Researcher: A cysteine sits amid the charged side chains of this site on a bacterial MarR family transcriptional regulator. Here are the sequences.

Target: MREHIGPTPTPALCARFHRASELIGRRWTGAIIFVLLKSRCRFATLRDAIPDITDRMLCERLQELEQEGIVDRTVVPETPVRVEYALTRKGRALAAAVDAIVEWAHKWVEVDAPAAQPAKTRRLRRRA

Starting minibinder: MSEEFKKLSREDQITYFKMAVADAAKEELIAKGYDSDDNDEEEQKAYDKPFDALLEGFLKLIQ

Predicted complex (target, then binder):
């Protein structure tokens, strides 16, 4: 059902991509999905795996991800009963996207910049 | 208090209350017109204090 647009199309933002990128790009969301892609987790394990996240923020993000159908709360039948968080099928489908971001980040992102880094070129002159 | 809640481990009972406290804090922020989409760490820290205080008080009651 896809038509070919004329010879000089202006790039158009895909609305689905925009919404997905804003969802996944919220602070902490990518980290939560990354950890849960490795294994299901209890709340405290998930919090401990993500540096600097607070309990309030983790609660809020988990609730949002549950509402979006990306994360489920799973009841484990033990004594006492315990709760784990796991990715749904929808959430697990993000694995390839997360893997691509990880590969890109390993090539291009610096995560251990010492405090001595200058901010000399970050003024608004860069928007060329 | 539901029968299902009473079967949870202590850790998961505490997590249940963390979720409830977070909902209350978020509701208060929204009522004040604050967008809960977190791009401003200083504003988010301001709301961590009431959450932490409520949770700390609750934890003292159940210990």
């Amino acid at each position: 059902m896809r038509e070919h647009i004329g010879p000089t199309p202006t790039p158009a933002l895909c609305a689905r991509f925009h919404r997905a990128s804003e969802l996944i790009g919220r602070r902490w969301t990518g980290a939560i999905i990354f950890v849960l892609l490795k294994s299901r987790c209890r709340f405290a394990t998930l919090r401990d795996a993500i540096p600097d996240i607070t309990d309030r923020m983790l609660c809020e993000r988990l609730q949002e991800l549950e509402q979006e159908g990306i994360v489920d709360r799973t009841v484990v039948p033990e004594t006492p009963v315990r709760v784990e968080y796991a990715l749904t099928r929808k959430g697990r489908a993000l694995a390839a996207a997360v893997d691509a971001i990880v590969e890109w980040a390993h090539k291009w992102v610096e995560v251990d910049a010492p405090a001595a880094q200058p901010a000399k070129t970050r003024r608004l002159r860069r928007r060329a | 208090m539901s029968e299902e809640f009473k079967k949870l481990s202590r850790e998961d009972q505490i997590t249940y209350f963390k979720m409830a406290v977070a909902d209350a804090a978020k509701e208060e922020l929204i009522a004040k017109g604050y967008d809960s989409d977190d791009n401003d760490e200083e504003e988010q820290k301001a709301y961590d204090k009431p959450f932490d205080a409520l949770l700390e008080g609750f934890l003292k009651l159940i210990q």

Modeller: That is the target's Cys59, in a helix facing the binder's second helix. Every structure and every effect on binding here is computed, not measured. Each trial is compared with the parent, the best design so far.

Researcher: The binder's Leu8, in a loop, only grazes the target's Pro80, Val81 and Val83. Does Leu8→Pro leave predicted affinity intact?

Modeller: No, predicted affinity drops sharply, and the complex has no reliable placement. The flanking binder residues, Lys7 and Ser9, make backbone hydrogen bonds with the target's Val81, and proline's ring probably distorts that pairing.

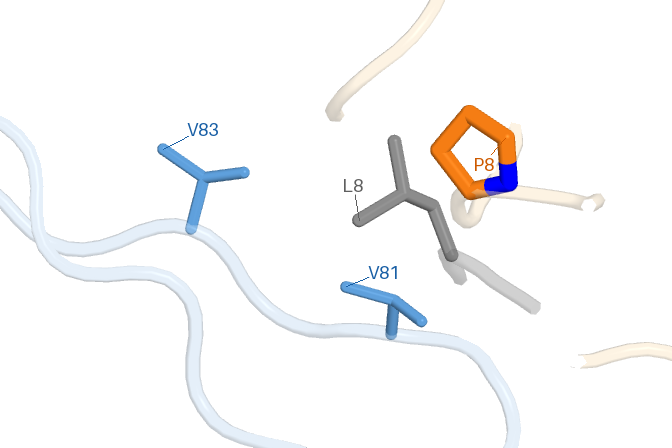
Leu8→Pro beside the target's Val81 and Val83, with the old side chain gray, the new one orange and target residues blue. In every panel, a dashed line is a polar contact in that particular model; some don't hold up in repeat predictions, and the text doesn't count them.

Researcher: The binder's Asp12, in helix 2, forms a salt bridge with the target's Arg42, lies against Arg82 and Val83, and hydrogen-bonds to the Val83 backbone. Any binding penalty from Asp12→Gln?

Modeller: Yes, a predicted penalty, with the binder's position left uncertain. Glutamine is longer and neutral, so it presumably cannot reproduce both the salt bridge and the backbone bond.

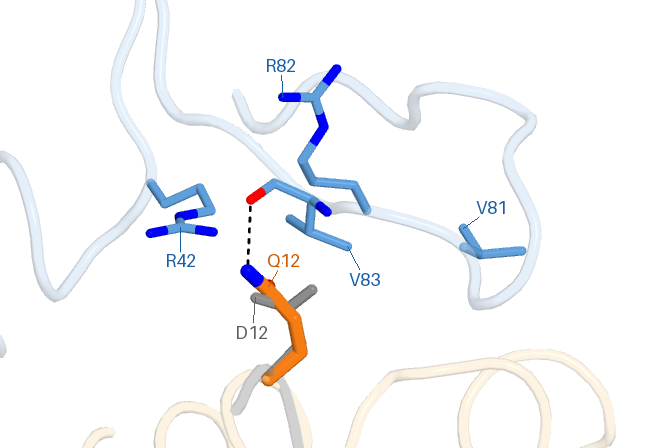
Asp12→Gln with the target's Arg42, Val81, Arg82 and Val83.

Researcher: Does Asp12→His, at that same contact with the target's Arg42 and Val83, cost us anything?

Modeller: Yes, predicted binding falls, again without a dependable pose. A bulky ring with no negative charge seems a poor substitute for a small carboxylate beside arginine.

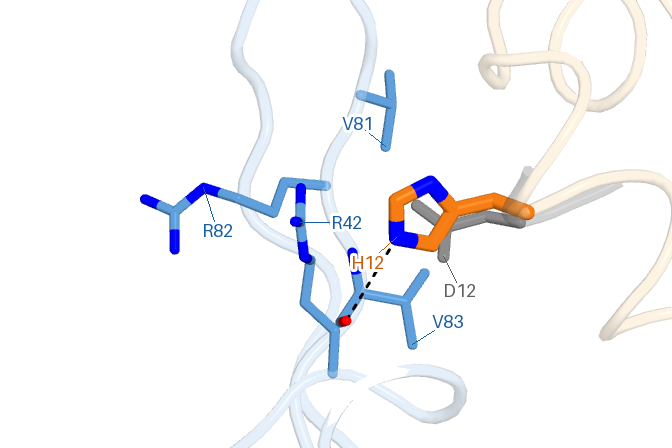
Asp12→His with the target's Arg42, Val81, Arg82 and Val83.

Researcher: The binder's Phe51, in helix 3, rests against the target's Asp55 and Arg56. Is Phe51→Tyr an improvement or a regression?

Modeller: A predicted regression. Tyrosine keeps both contacts, but the binder's Lys18 loses touch with the target's Phe43. The added hydroxyl may disturb neighbouring packing.

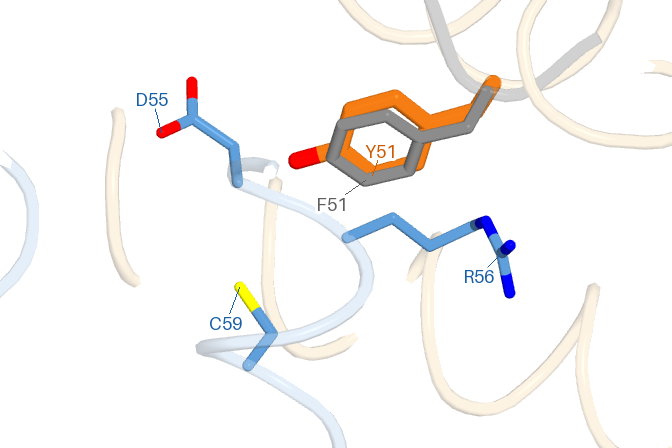
Phe51→Tyr with the target's Asp55, Arg56 and Cys59.

Researcher: Take Phe51→Gln, facing the same two target residues. Stronger or weaker?

Modeller: Weaker in the prediction, and no trustworthy arrangement emerges. Together with the tyrosine result, this suggests the position prefers a wholly nonpolar ring.

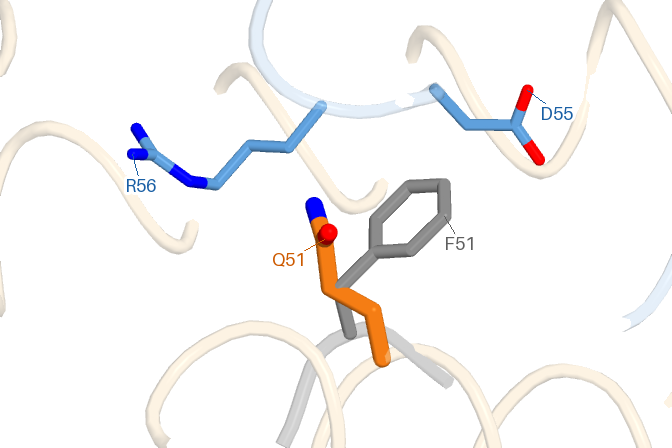
Phe51→Gln with the target's Asp55 and Arg56.

Researcher: The binder's Asn39, in the loop between helices 2 and 3, has no lasting contact with the target. After Asn39→Leu, does binding go down?

Modeller: No, predicted binding goes up, and this becomes the parent. Leucine makes no lasting contact either, but the binder's Asp35 gains a salt bridge with the target's Arg26, and its Ser36 a hydrogen bond with the target's Glu60. The substitution may settle the loop in a more useful shape.

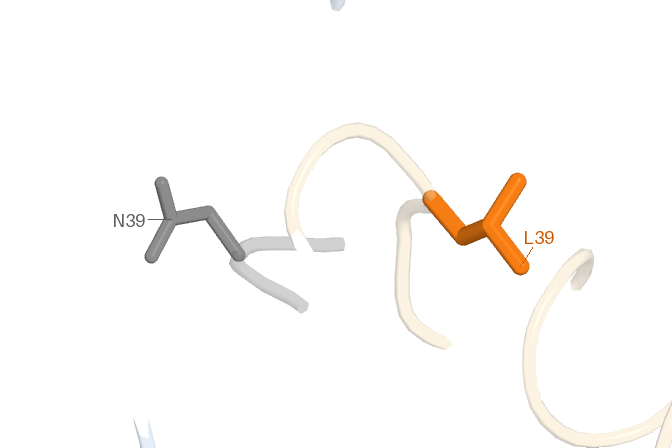
Asn39→Leu, with the old binder laid onto the new pose and no target residue near enough to draw.

Researcher: Next door, the binder's Asp40 also lacks a consistent target contact. Does Asp40→Glu leave affinity intact?

Modeller: No, predicted affinity drops. Glutamate keeps the charge and likewise finds no regular partner, so the contacts do not explain the loss.

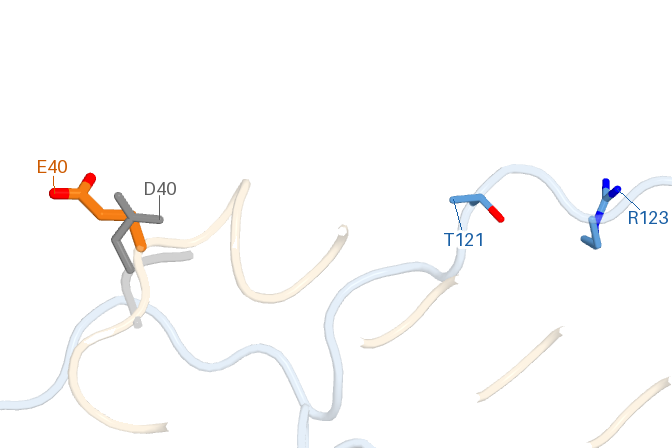
Asp40→Glu with the target's Thr121 and Arg123.

Researcher: Back to the binder's Leu8, brushing the target's Pro80, Val81 and Val83. Any penalty from Leu8→Lys?

Modeller: None predicted, and no bonus either, so the parent stays. Lysine just skims the target's Val81. Set beside proline, this suggests that backbone shape matters more here than the side chain.

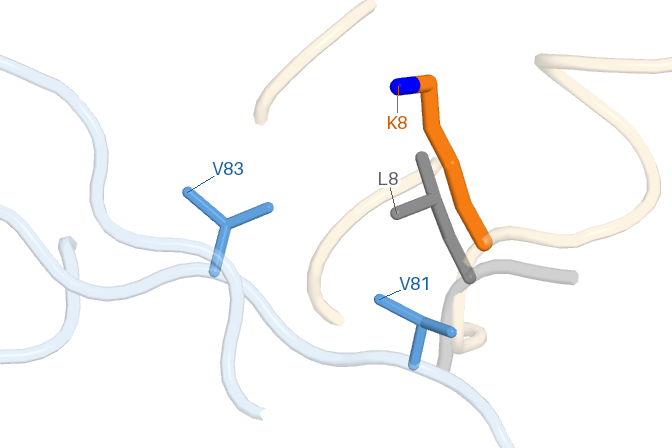
Leu8→Lys with the target's Val81 and Val83.

Researcher: The binder's Ala22, in helix 2, sits against the target's Cys59. Does Ala22→Val cost us anything?

Modeller: Yes, some predicted binding is lost. Valine reaches the target's Arg56 and Glu60 as well as Cys59, but extra contact need not mean better fit. Its branched side chain probably crowds the meeting helices, and it is less suited to a helix than alanine.

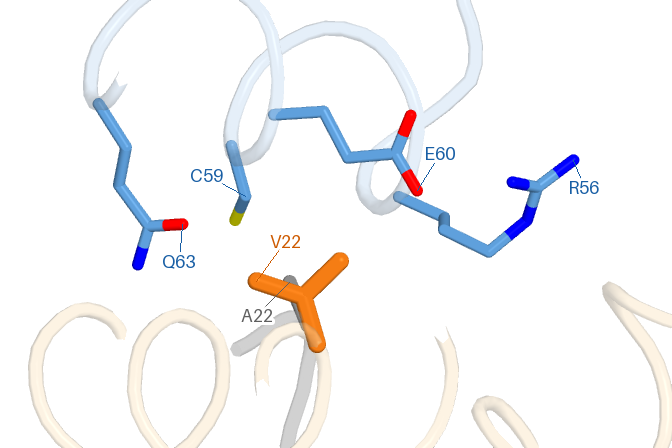
Ala22→Val with the target's Arg56, Cys59, Glu60 and Gln63.

Researcher: The binder's Tyr16, also in helix 2, has no persistent partner on the target. Is Tyr16→Glu an improvement or a regression?

Modeller: A predicted improvement, and it joins Leu39 in the parent. Glutamate forms a salt bridge with Arg73 on a target strand. The gain likely comes from putting a negative charge within reach of that arginine.

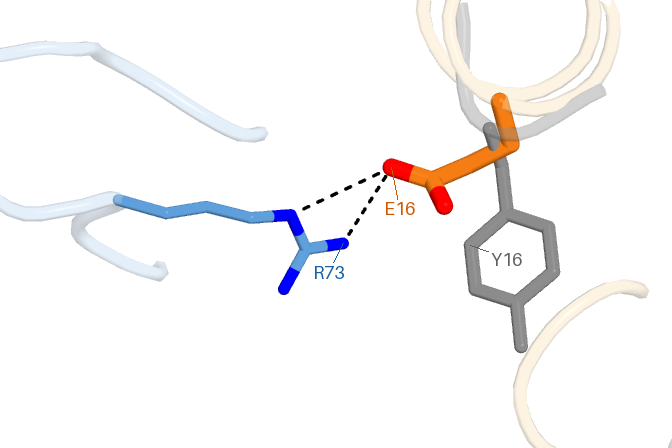
Tyr16→Glu with the target's Arg73.

Researcher: The binder's Tyr47, in helix 3, lies along the target's Arg56. Is the Tyr47→Arg variant stronger or weaker?

Modeller: Much weaker, as predicted binding goes. The new arginine touches the target's Arg56 and Met57, bringing two positive charges together. The binder also loses contacts from Ala22 to the target's Arg56, from Lys26 to Glu60 and from Ser36 to Met57. Repulsion plausibly shifts this part of the interface.

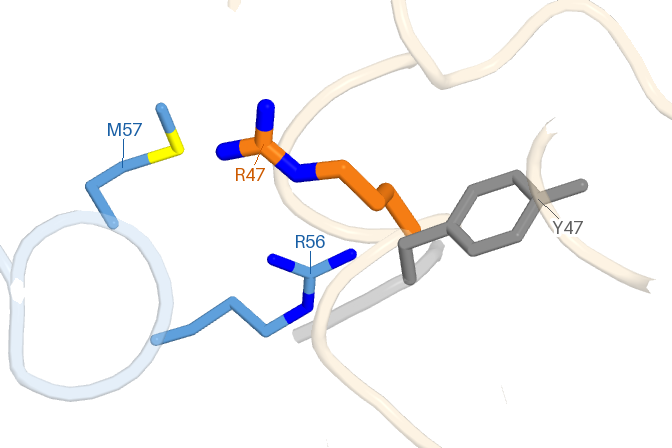
Tyr47→Arg with the target's Arg56 and Met57, the old binder laid onto the new pose.

Researcher: The binder's loop residue Tyr34 leans on Arg125 and Arg126 in the target's tail. After Tyr34→Asn, does binding go down?

Modeller: No, it is predicted to rise, and Asn34 is carried forward. Asparagine keeps no regular target contact, while the binder's Asp37 gains packing against the target's Arg26. Perhaps the loop sits better without its ring on the tail, though the contacts leave the cause unclear.

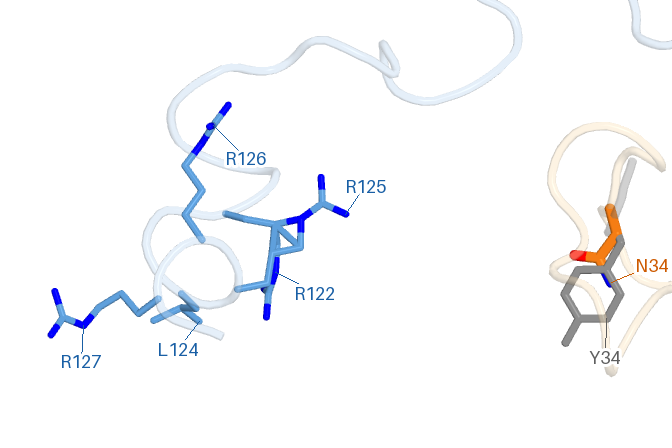
Tyr34→Asn with the target's Arg122, Leu124, Arg125, Arg126 and Arg127.

Researcher: In this parent, the binder's Ala22 touches the target's Arg56 and Cys59. Does Ala22→Gly leave affinity intact?

Modeller: No, predicted affinity falls. Glycine hardly reaches Cys59. The binder's Glu11 and Phe51 gain contact with the target's Arg42 and Cys59 respectively, but its Met19 loses the target's Leu62 and Tyr85. With valine also unfavorable, alanine appears to be the size that fits while supporting the helix.

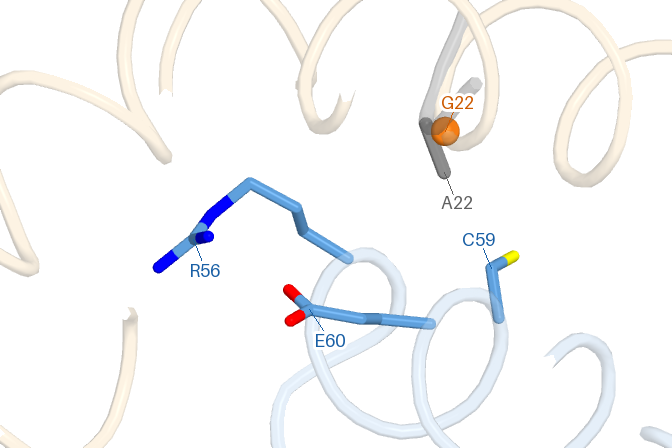
Ala22→Gly with the target's Arg56, Cys59 and Glu60.

Researcher: Return to the binder's Tyr47, against the target's Arg56. Any penalty from Tyr47→Ala?

Modeller: No penalty or bonus is predicted, so the parent keeps tyrosine. Alanine still touches Arg56. The ring looks dispensable, which suggests arginine's trouble came from what it introduced, most likely its charge.

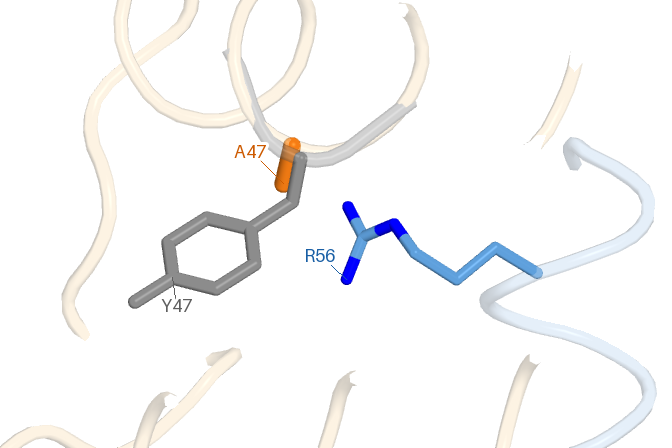
Tyr47→Ala with the target's Arg56.

Researcher: The binder's Asp12 still pairs with the target's Arg42, touches Arg82 and Val83, and bonds to the Val83 backbone. Does Asp12→Met cost us anything?

Modeller: Yes, predicted binding declines. Methionine retains only the packing against Val83. The binder's Ser9 also loses its hydrogen bond to the target's Arg42, and its Thr15 loses contact with Phe43. Like glutamine and histidine, methionine lacks the short carboxylate that seems to organize this patch.

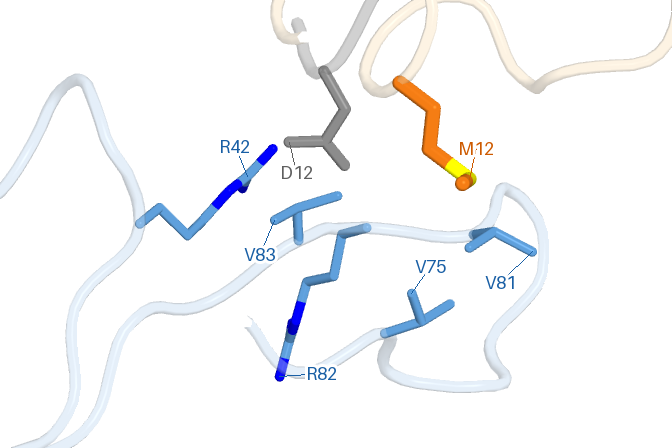
Asp12→Met with the target's Arg42, Val75, Val81, Arg82 and Val83.

Researcher: The binder's loop residue Asp35 has a salt bridge with the target's Arg26. Is Asp35→Tyr an improvement or a regression?

Modeller: A large predicted regression. Tyrosine hydrogen-bonds to the target's Arg26, Glu60 and Glu64 and rests against Glu60, but the salt bridge is gone. The binder's Ser36 also loses the target's Met57 and Glu60, and its Asp37 loses a hydrogen bond to the target's Arg27 backbone. The bulky ring probably displaces the loop.

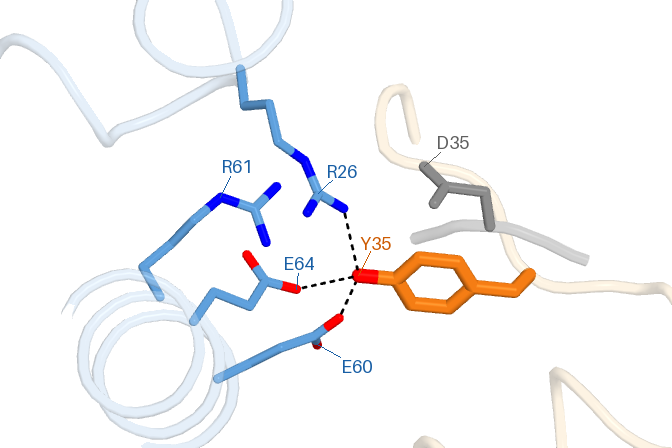
Asp35→Tyr with the target's Arg26, Glu60, Arg61 and Glu64.

Researcher: Which design comes out best overall?

Modeller: The one carrying Tyr16→Glu, Tyr34→Asn and Asn39→Leu. Its predicted binding is far better than the starting design's, and its interface is modelled with confidence.

Final minibinder: MSEEFKKLSREDQITEFKMAVADAAKEELIAKGNDSDDLDEEEQKAYDKPFDALLEGFLKLIQ

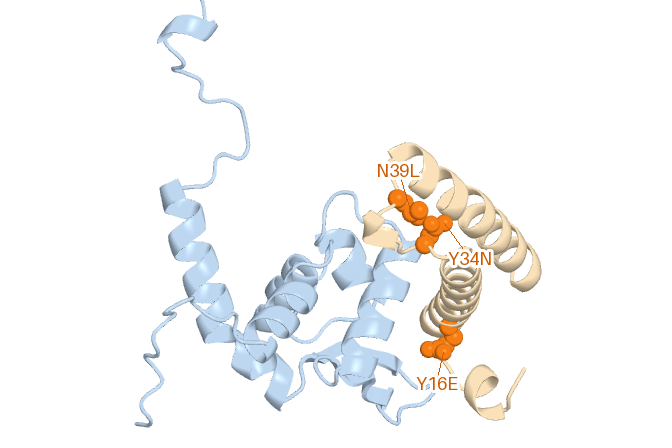
The final complex, with the target pale blue, the binder pale orange and side chains that differ from the start as orange spheres.

Researcher: What does this target want from a binder?

Modeller: The predictions favor acidic side chains facing its arginines: the binder's Asp12 at the target's Arg42, Glu16 at Arg73, and Asp35 at Arg26. In the final model, the binder's Glu11 also pairs with the target's Arg42, Asp37 with Arg26 and Arg61, and Asp48 with Arg56, while its Lys18 and Lys26 meet the target's Asp55 and Glu64. Those supporting positions are untested.

In the middle, the predictions favor alanine at binder position 22, against the target's Cys59, and phenylalanine at 51, against Asp55 and Arg56. The binder's Met19, also untested, nestles among the target's Phe43, Cys59, Leu62, Gln63 and Tyr85. The binder's long loop does better with Asn34 and Leu39, apparently indirectly, and with Asp40 left alone.

Binder position 8 tolerates lysine and position 47 tolerates alanine. The predictions argue against proline beside the backbone pairing with the target's Val81, a positive charge at 47 next to the target's Arg56, and trading the binder's Asp12 or Asp35 for larger, uncharged side chains.